Researcher: The target is a bacterial DUF3024 domain-containing protein: MPAEIAPMTDTERWVVRQAVNERYGREVEIQDVETEIRLHIDDRELTLCPGFYWTDERGCHFVLSKTGDTRYRCMFFWRIRDRFATGREEYDDIGDCVTTLLKMQADEEARRLTGEDASGNA

The starting nanobody, numbered sequentially along its chain, is: QVKLQESGGGLVQPGESLTLSCAVSVRIDDILRLGWYRQAPGKQREMVASIVNFGVKLYLDSVKGRFTVSRDNTKNTVKLQMNSLKPEDTAIYYCNAEDKYGGRTYQYWGQGTQVTVSS

Co-folded model of the target and the binder:
Amino acid sequence: MPAEIAPMTDTERWVVRQAVNERYGREVEIQDVETEIRLHIDDRELTLCPGFYWTDERGCHFVLSKTGDTRYRCMFFWRIRDRFATGREEYDDIGDCVTTLLKMQADEEARRLTGEDASGNA
Amino acid sequence: QVKLQESGGGLVQPGESLTLSCAVSVRIDDILRLGWYRQAPGKQREMVASIVNFGVKLYLDSVKGRFTVSRDNTKNTVKLQMNSLKPEDTAIYYCNAEDKYGGRTYQYWGQGTQVTVSS
């Protein structure tokens, strides 16, 4: 593994766990993962970054990646063609990252329930 | 129906390597999760390595750094590179695909391939 990107810390894990558990009102299993991230648009190779991964009961997948010292990216998706970013490419605070991720997903889920995409969400 | 066929198992010595391959009957870029499970005699089946879409990989802690999962979309295959094999890696290894549509989760399994690590 490249030594440039340190593993997730216990504090980072705690922050993410608190935000996620608060959102769902229960304990959610958050898994440590490896993520392949194109750090720069011109990179020929992807960078292996530590990440947190979890799912919800409606089939949404959430990924939060550490892309550098106090640098984070995140996304959520239901299917290969419906990946969603949060509008900022990178965050310098994991709490801002996870909170924005959860808010953006909740807004998109609400749109899907009212916009006739309920069959693709379960 | 998605069909999965594993290959590459065998008998090896500790410290040696094997590459498992899984041929998938449908385009794998349309499948959200692909991976490998294993089951040793008398034990429950356990996840060894998975690829979730968008470059997310999960590994069983005991194989991290030794095993690498990958996909080849042009050949419609999933591979497991197993390095530094240990006797405790002995098991039947199964290819698995998981897909979600219509609000349901579908699981597909291969027949399994035996990996035996002995001195």

Modeller: All structures and binding changes here come from a model's prediction of each variant's interface, not from measurement.

Researcher: What does Y59R+G103W do to the starting design, our first reference?

Modeller: It is predicted to be strongly deleterious. In the reference, binder Y59 in CDR2 rests against target E34, while G103 in CDR3 grazes target A122. The variant cannot be placed reliably on the target, and the two mutations' effects cannot be separated.

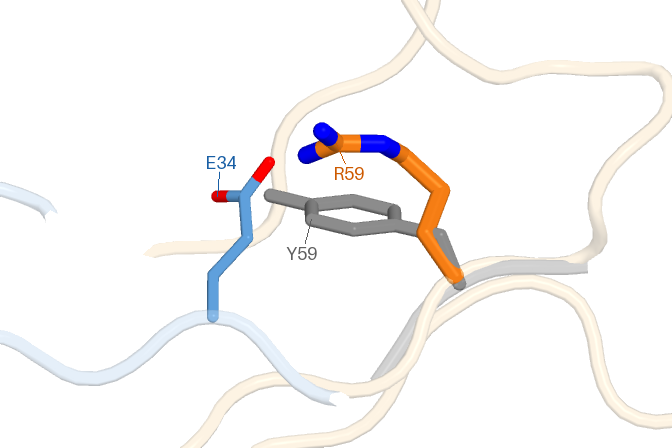
Y59R overlaid on the reference pose near target E34, with the old side chain gray, the new one orange and target residues blue. The close-ups each come from a single predicted structure, whose polar contacts are dashed; a bond that most other predictions lack is treated as absent in the text.

Researcher: How about L58K+D99N?

Modeller: A strongly deleterious effect is predicted. Binder L58 in CDR2 lies against target Q31, V33 and Y53, whereas D99 in CDR3 has no consistent contact. No dependable pose emerges, possibly because lysine puts a charge on a largely nonpolar patch.

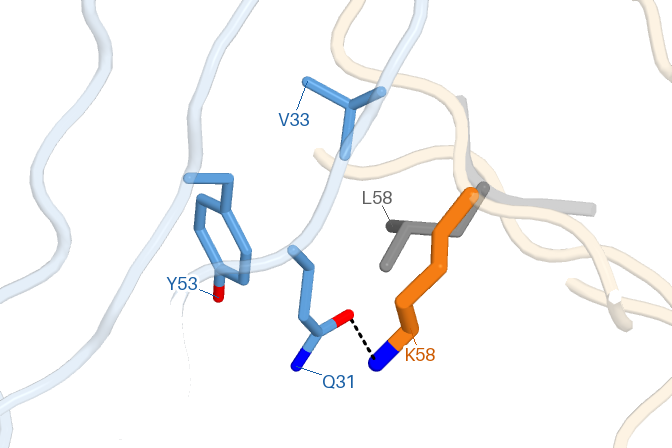
L58K beside target Q31, V33 and Y53.

Researcher: And N53D+Y59D?

Modeller: That pair is predicted to be highly deleterious. Binder N53 in CDR2 sits against target F77 and I80, and Y59 against target E34. The new pose is uncertain, but one carboxylate beside hydrophobic residues and another beside a glutamate could both be costly.

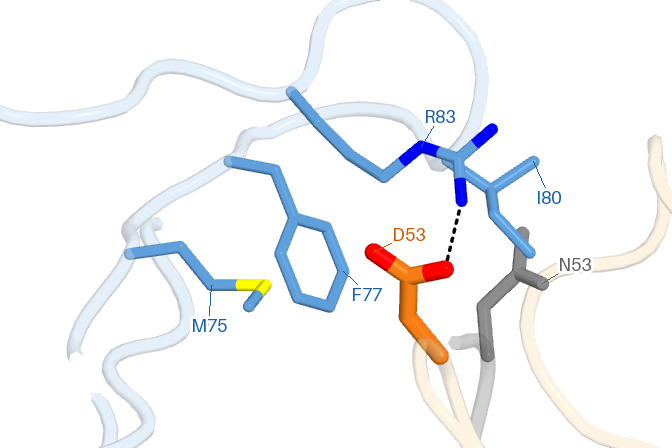
N53D with target M75, F77, I80 and R83.

Researcher: What happens with V56H+K57I?

Modeller: The prediction is deleterious. In CDR2, V56 contacts target V33 and V63, while K57 makes a backbone hydrogen bond with target E34 and a salt bridge with E36. Histidine may fit poorly against the valines, though an unsettled pose and paired mutations leave the cause open.

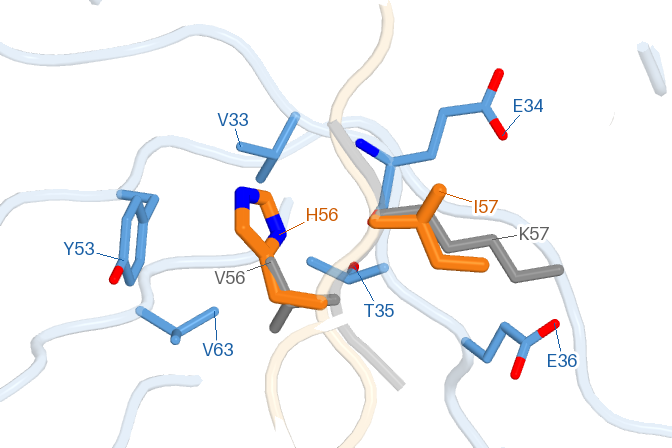
V56H+K57I overlaid on the reference pose, with target V33, E34, E36 and V63.

Researcher: What does F54Y do?

Modeller: It is predicted to be neutral. Binder F54 in CDR2 nestles among target M75, F77, I80 and R83. Tyrosine keeps most of that packing and hydrogen bonds to the backbone of I80 and R83, while binder L32 picks up contact with I80. These additions bring no net gain, so F54 stays.

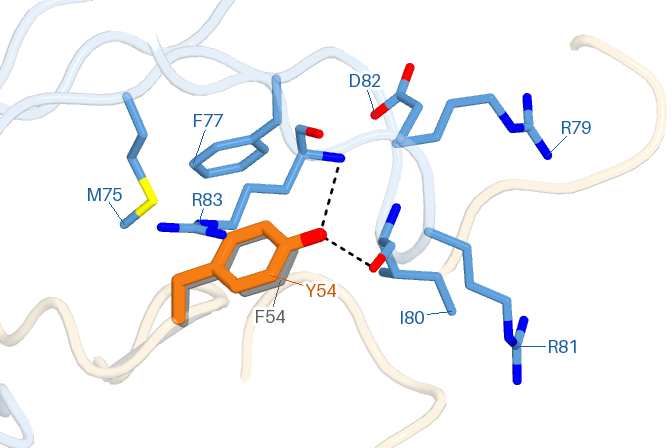
F54Y among target M75, F77, I80 and R83.

Researcher: And K57L?

Modeller: This mutation is predicted to be beneficial, and the design becomes the reference. Leucine gives up the salt bridge to target E36, keeps the backbone bond to E34, and lies against both glutamates. Packing along their carbon stems may be worth more than a charge pair that competes with water.

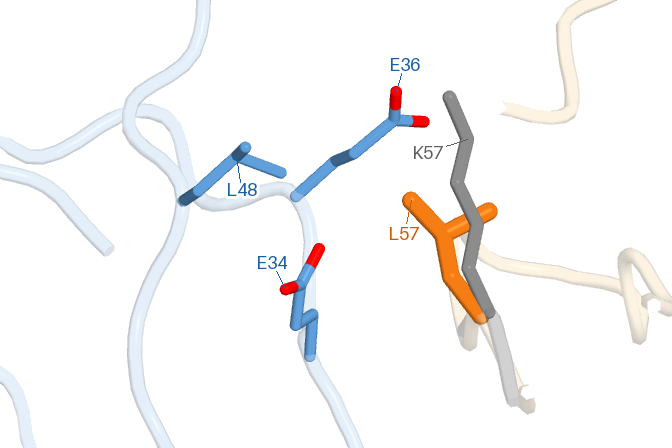
K57L beside target E34, E36 and L48.

Researcher: From there, how does V52T+F54E fare?

Modeller: It comes out strongly deleterious in the prediction. Binder V52 in CDR2 touches target F77, and F54 occupies the target's M75, F77, I80 and R83 patch. The variant has no reliable placement. Both mutations add polarity, which probably suits this mostly hydrophobic surface poorly.

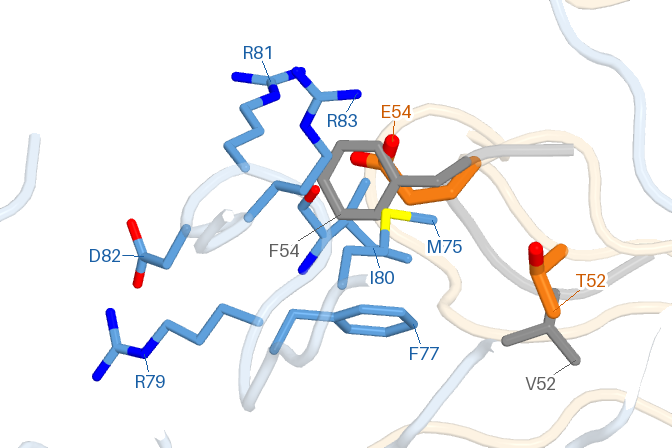
V52T+F54E with target M75, F77, I80 and R83.

Researcher: What about V56M?

Modeller: Even alone, it is predicted to be severely deleterious. Valine fits against target V33, Y53 and V63, and with methionine the pose becomes uncertain. Both are hydrophobic, so I infer that shape matters here, with a long, flexible chain fitting worse than a compact, branched one.

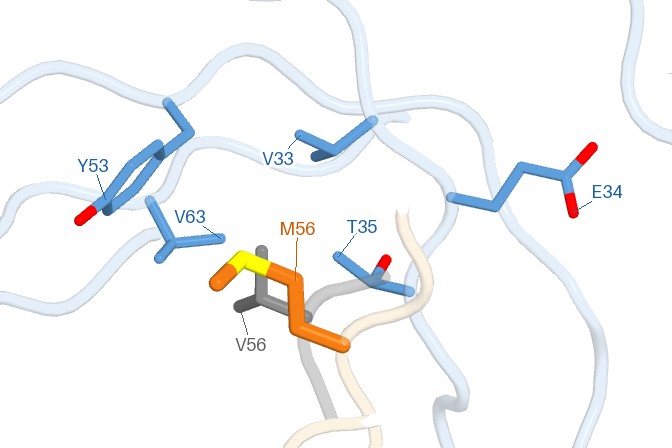
V56M near target V33, Y53 and V63.

Researcher: What comes of R27Y+D29S in CDR1?

Modeller: The predicted effect is neutral, and neither is kept. Binder R27 is near the like-charged target R81, while tyrosine makes no consistent contact. Binder D29 brushes target I80 and R81, and serine only I80. These peripheral contacts seem to matter little, or their changes cancel.

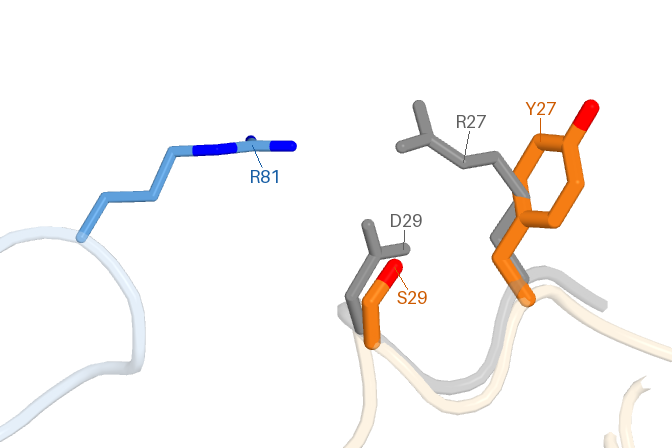
R27Y+D29S near target R81.

Researcher: And N53V+Q107H?

Modeller: Together they are predicted to be beneficial, and both enter the reference. Binder N53 touches target I80 and hydrogen bonds to its backbone; valine drops that bond and contacts both F77 and I80. Position 107 in CDR3 has no stable contact either way. Hydrophobic packing by valine is a plausible explanation, but it is not tested alone.

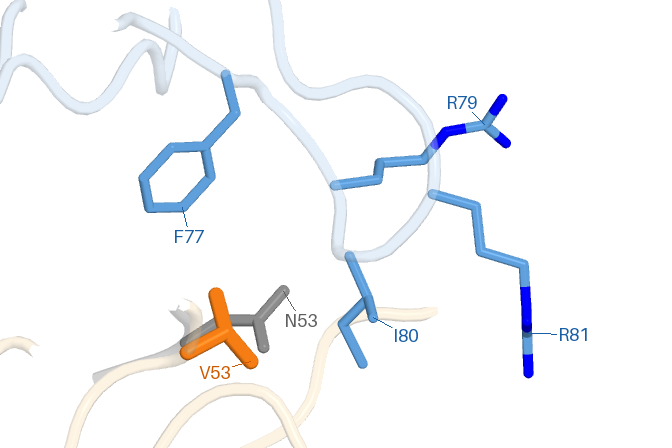
N53V beside target F77 and I80.

Researcher: How does V52L+F54Y compare?

Modeller: It is predicted to be neutral, so the reference stands. Binder V52 now only skims target Y53 and F77. Leucine settles against target Y53, but binder V56 loses its contact there. Tyrosine trades packing on target I80 for a hydrogen bond to its backbone. The exchanges appear to balance.

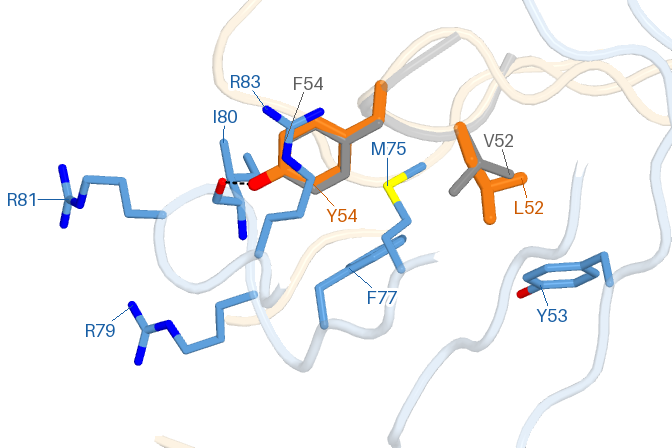
V52L+F54Y with target Y53, M75, F77, I80 and R83.

Researcher: What about K100E+G103L in CDR3?

Modeller: A beneficial effect is predicted, and both carry forward. Binder K100 lightly touches target G59 and H61, whereas glutamate brushes target W78 and R79. Neither residue at binder position 103 makes a lasting contact. Attraction to R79 might help, but such faint contacts do not really explain the gain.

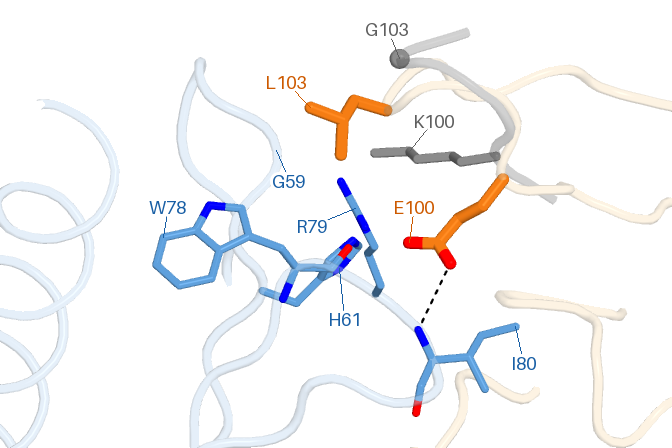
K100E+G103L with target G59, H61, W78 and R79.

Researcher: What does G55R do?

Modeller: It is predicted to be deleterious. Binder G55 in CDR2 makes a backbone hydrogen bond with target E36. Arginine keeps it, adds a salt bridge to E36 and lies against target E36 and L46, but binder V56 loses contact with target Y53. Making room for arginine may disturb the neighbouring fit.

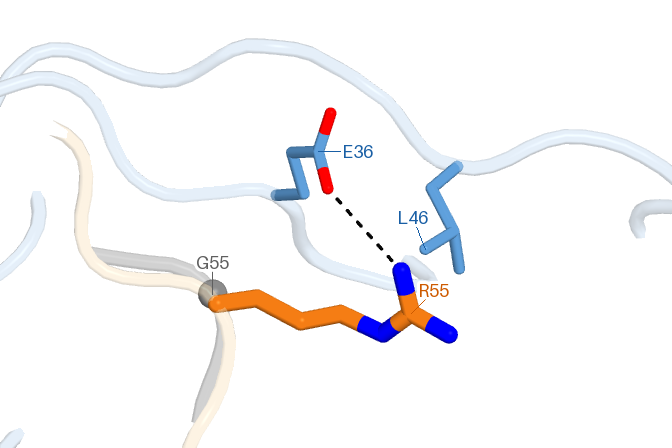
G55R beside target E36 and L46.

Researcher: And I31V+V56I?

Modeller: That design is predicted to be neutral and is not adopted. Binder position 31 in CDR1 grazes target I80 either way. I56 retains valine's contacts with target V33, Y53 and V63 and also reaches F77. Unlike methionine, isoleucine branches close to the backbone, which may explain the tolerance.

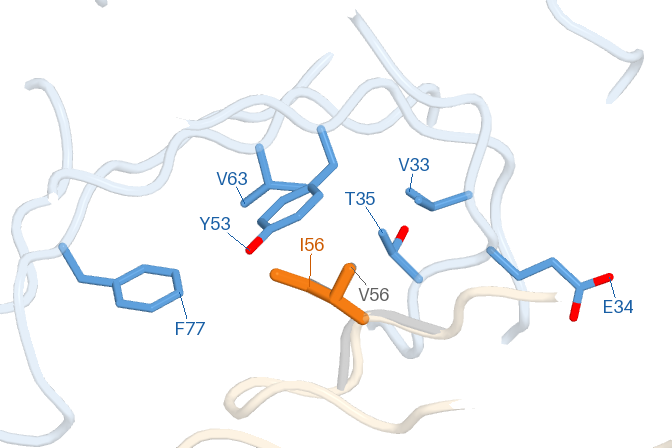
V56I among target V33, Y53, V63 and F77.

Researcher: How does D30K+F54L fare?

Modeller: The prediction is deleterious. Binder position 30 in CDR1 only brushes target I80, before and after. L54 keeps contact with target M75, F77 and R83 but loses I80. Losing the aromatic ring could be responsible, although the charge reversal may contribute.

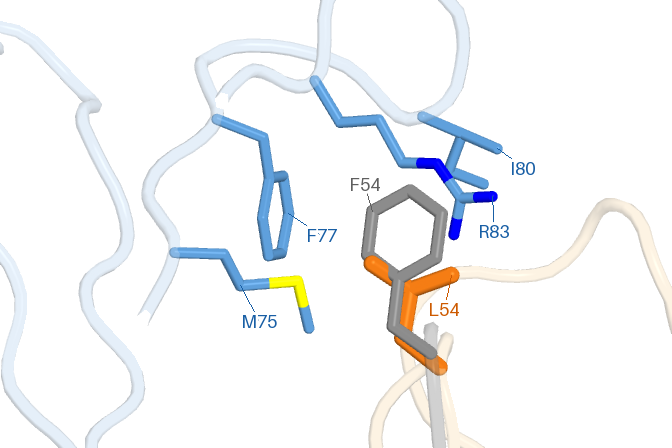
F54L with target M75, F77, I80 and R83.

Researcher: What about D30Y+I31A?

Modeller: This pair is predicted to be deleterious. Y30 rests on target I80, which aspartate only grazes, and binder position 31 keeps its faint touch there. Binder R33 also gains a hydrogen bond to target Y53, and binder G102 a backbone hydrogen bond to target R79. The contacts do not account for the decline.

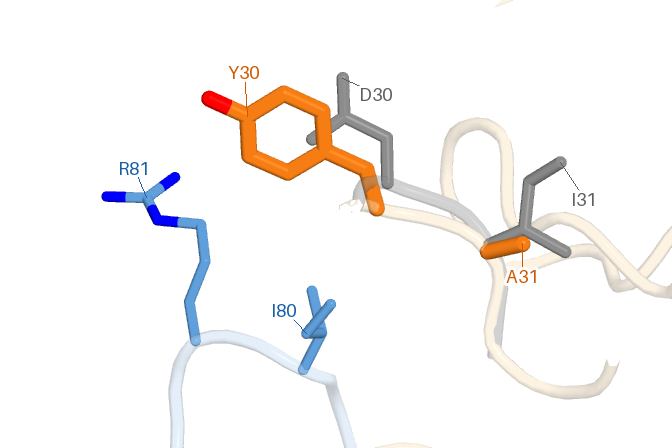
D30Y+I31A near target I80 and R81.

Researcher: And L32N+V56D?

Modeller: It is predicted to be strongly deleterious. Binder L32 in CDR1 leans on target H61, and V56 on target V33, Y53 and V63. No trustworthy pose remains. Burying aspartate in that nonpolar site is probably costly, and asparagine may also give up leucine's packing.

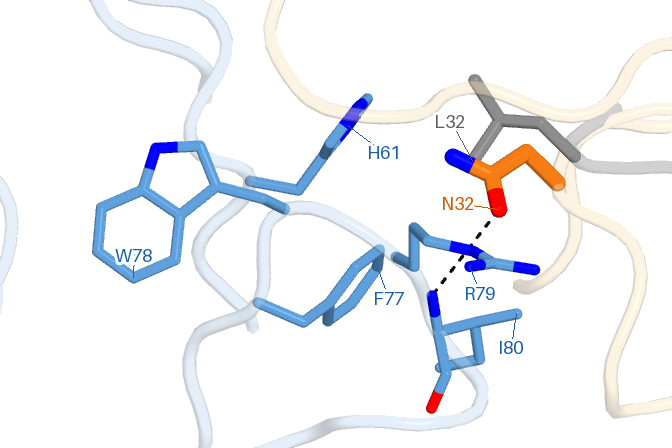
L32N with target H61, F77, W78 and I80.

Researcher: What does F54L do by itself?

Modeller: Alone, it is predicted to be deleterious. Leucine reaches the same target residues as phenylalanine, namely M75, F77, I80 and R83. Since tyrosine is tolerated, a broad aromatic ring probably covers this patch better than a smaller aliphatic side chain.

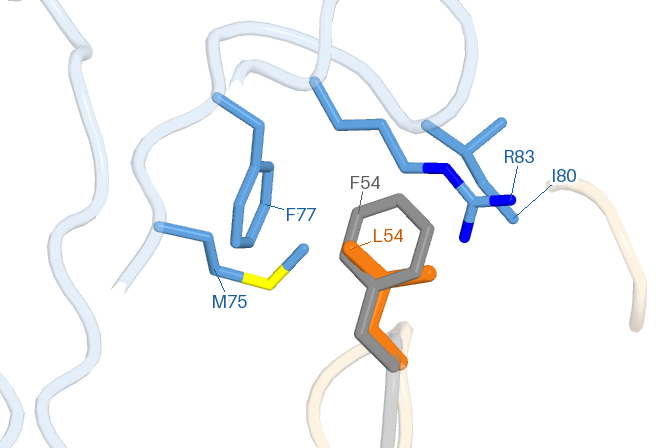
F54L among target M75, F77, I80 and R83.

Researcher: Which design is best overall?

Modeller: The one carrying N53V+K57L+K100E+G103L+Q107H. Its predicted binding is far better than the starting design's, with moderate confidence in the modelled interface. Its sequence is: QVKLQESGGGLVQPGESLTLSCAVSVRIDDILRLGWYRQAPGKQREMVASIVVFGVLLYLDSVKGRFTVSRDNTKNTVKLQMNSLKPEDTAIYYCNAEDEYGLRTYHYWGQGTQVTVSS

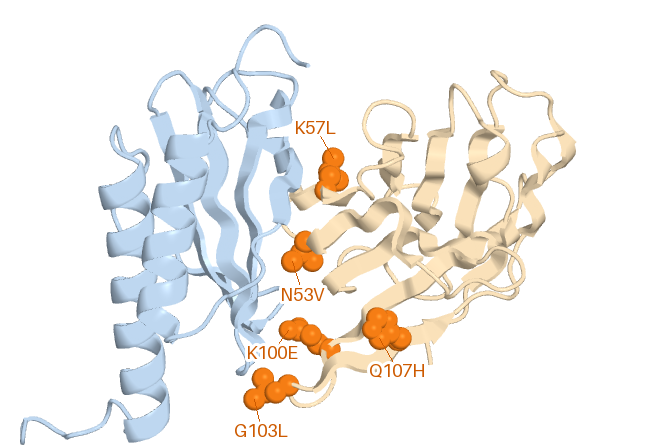
The final complex, with the target pale blue, the binder pale orange and side chains that differ from the start as orange spheres.

Researcher: What does this target want from a binder?

Modeller: The predictions favor an interface carried by CDR2. Binder G55 and L57 pair their backbones with the target strand at E36 and E34, with glycine preferred over arginine at 55 and leucine over lysine at 57. Binder position 54 does best with an aromatic ring against target M75, F77, I80 and R83, and position 56 with valine or isoleucine against target V33, Y53 and V63.

Nonpolar residues complete the modelled site: binder V53 on target F77 and I80, L58 on target V33 and Y53, and L32 on target H61. Support for these, and for the CDR3 mutations, comes only from paired changes.

The predictions disfavor leucine at binder position 54, methionine at 56, and designs that put charge on the hydrophobic patches through positions 53, 54, 56 or 58. They reward well-fitted nonpolar packing around the paired backbones more consistently than extra hydrogen bonds or salt bridges.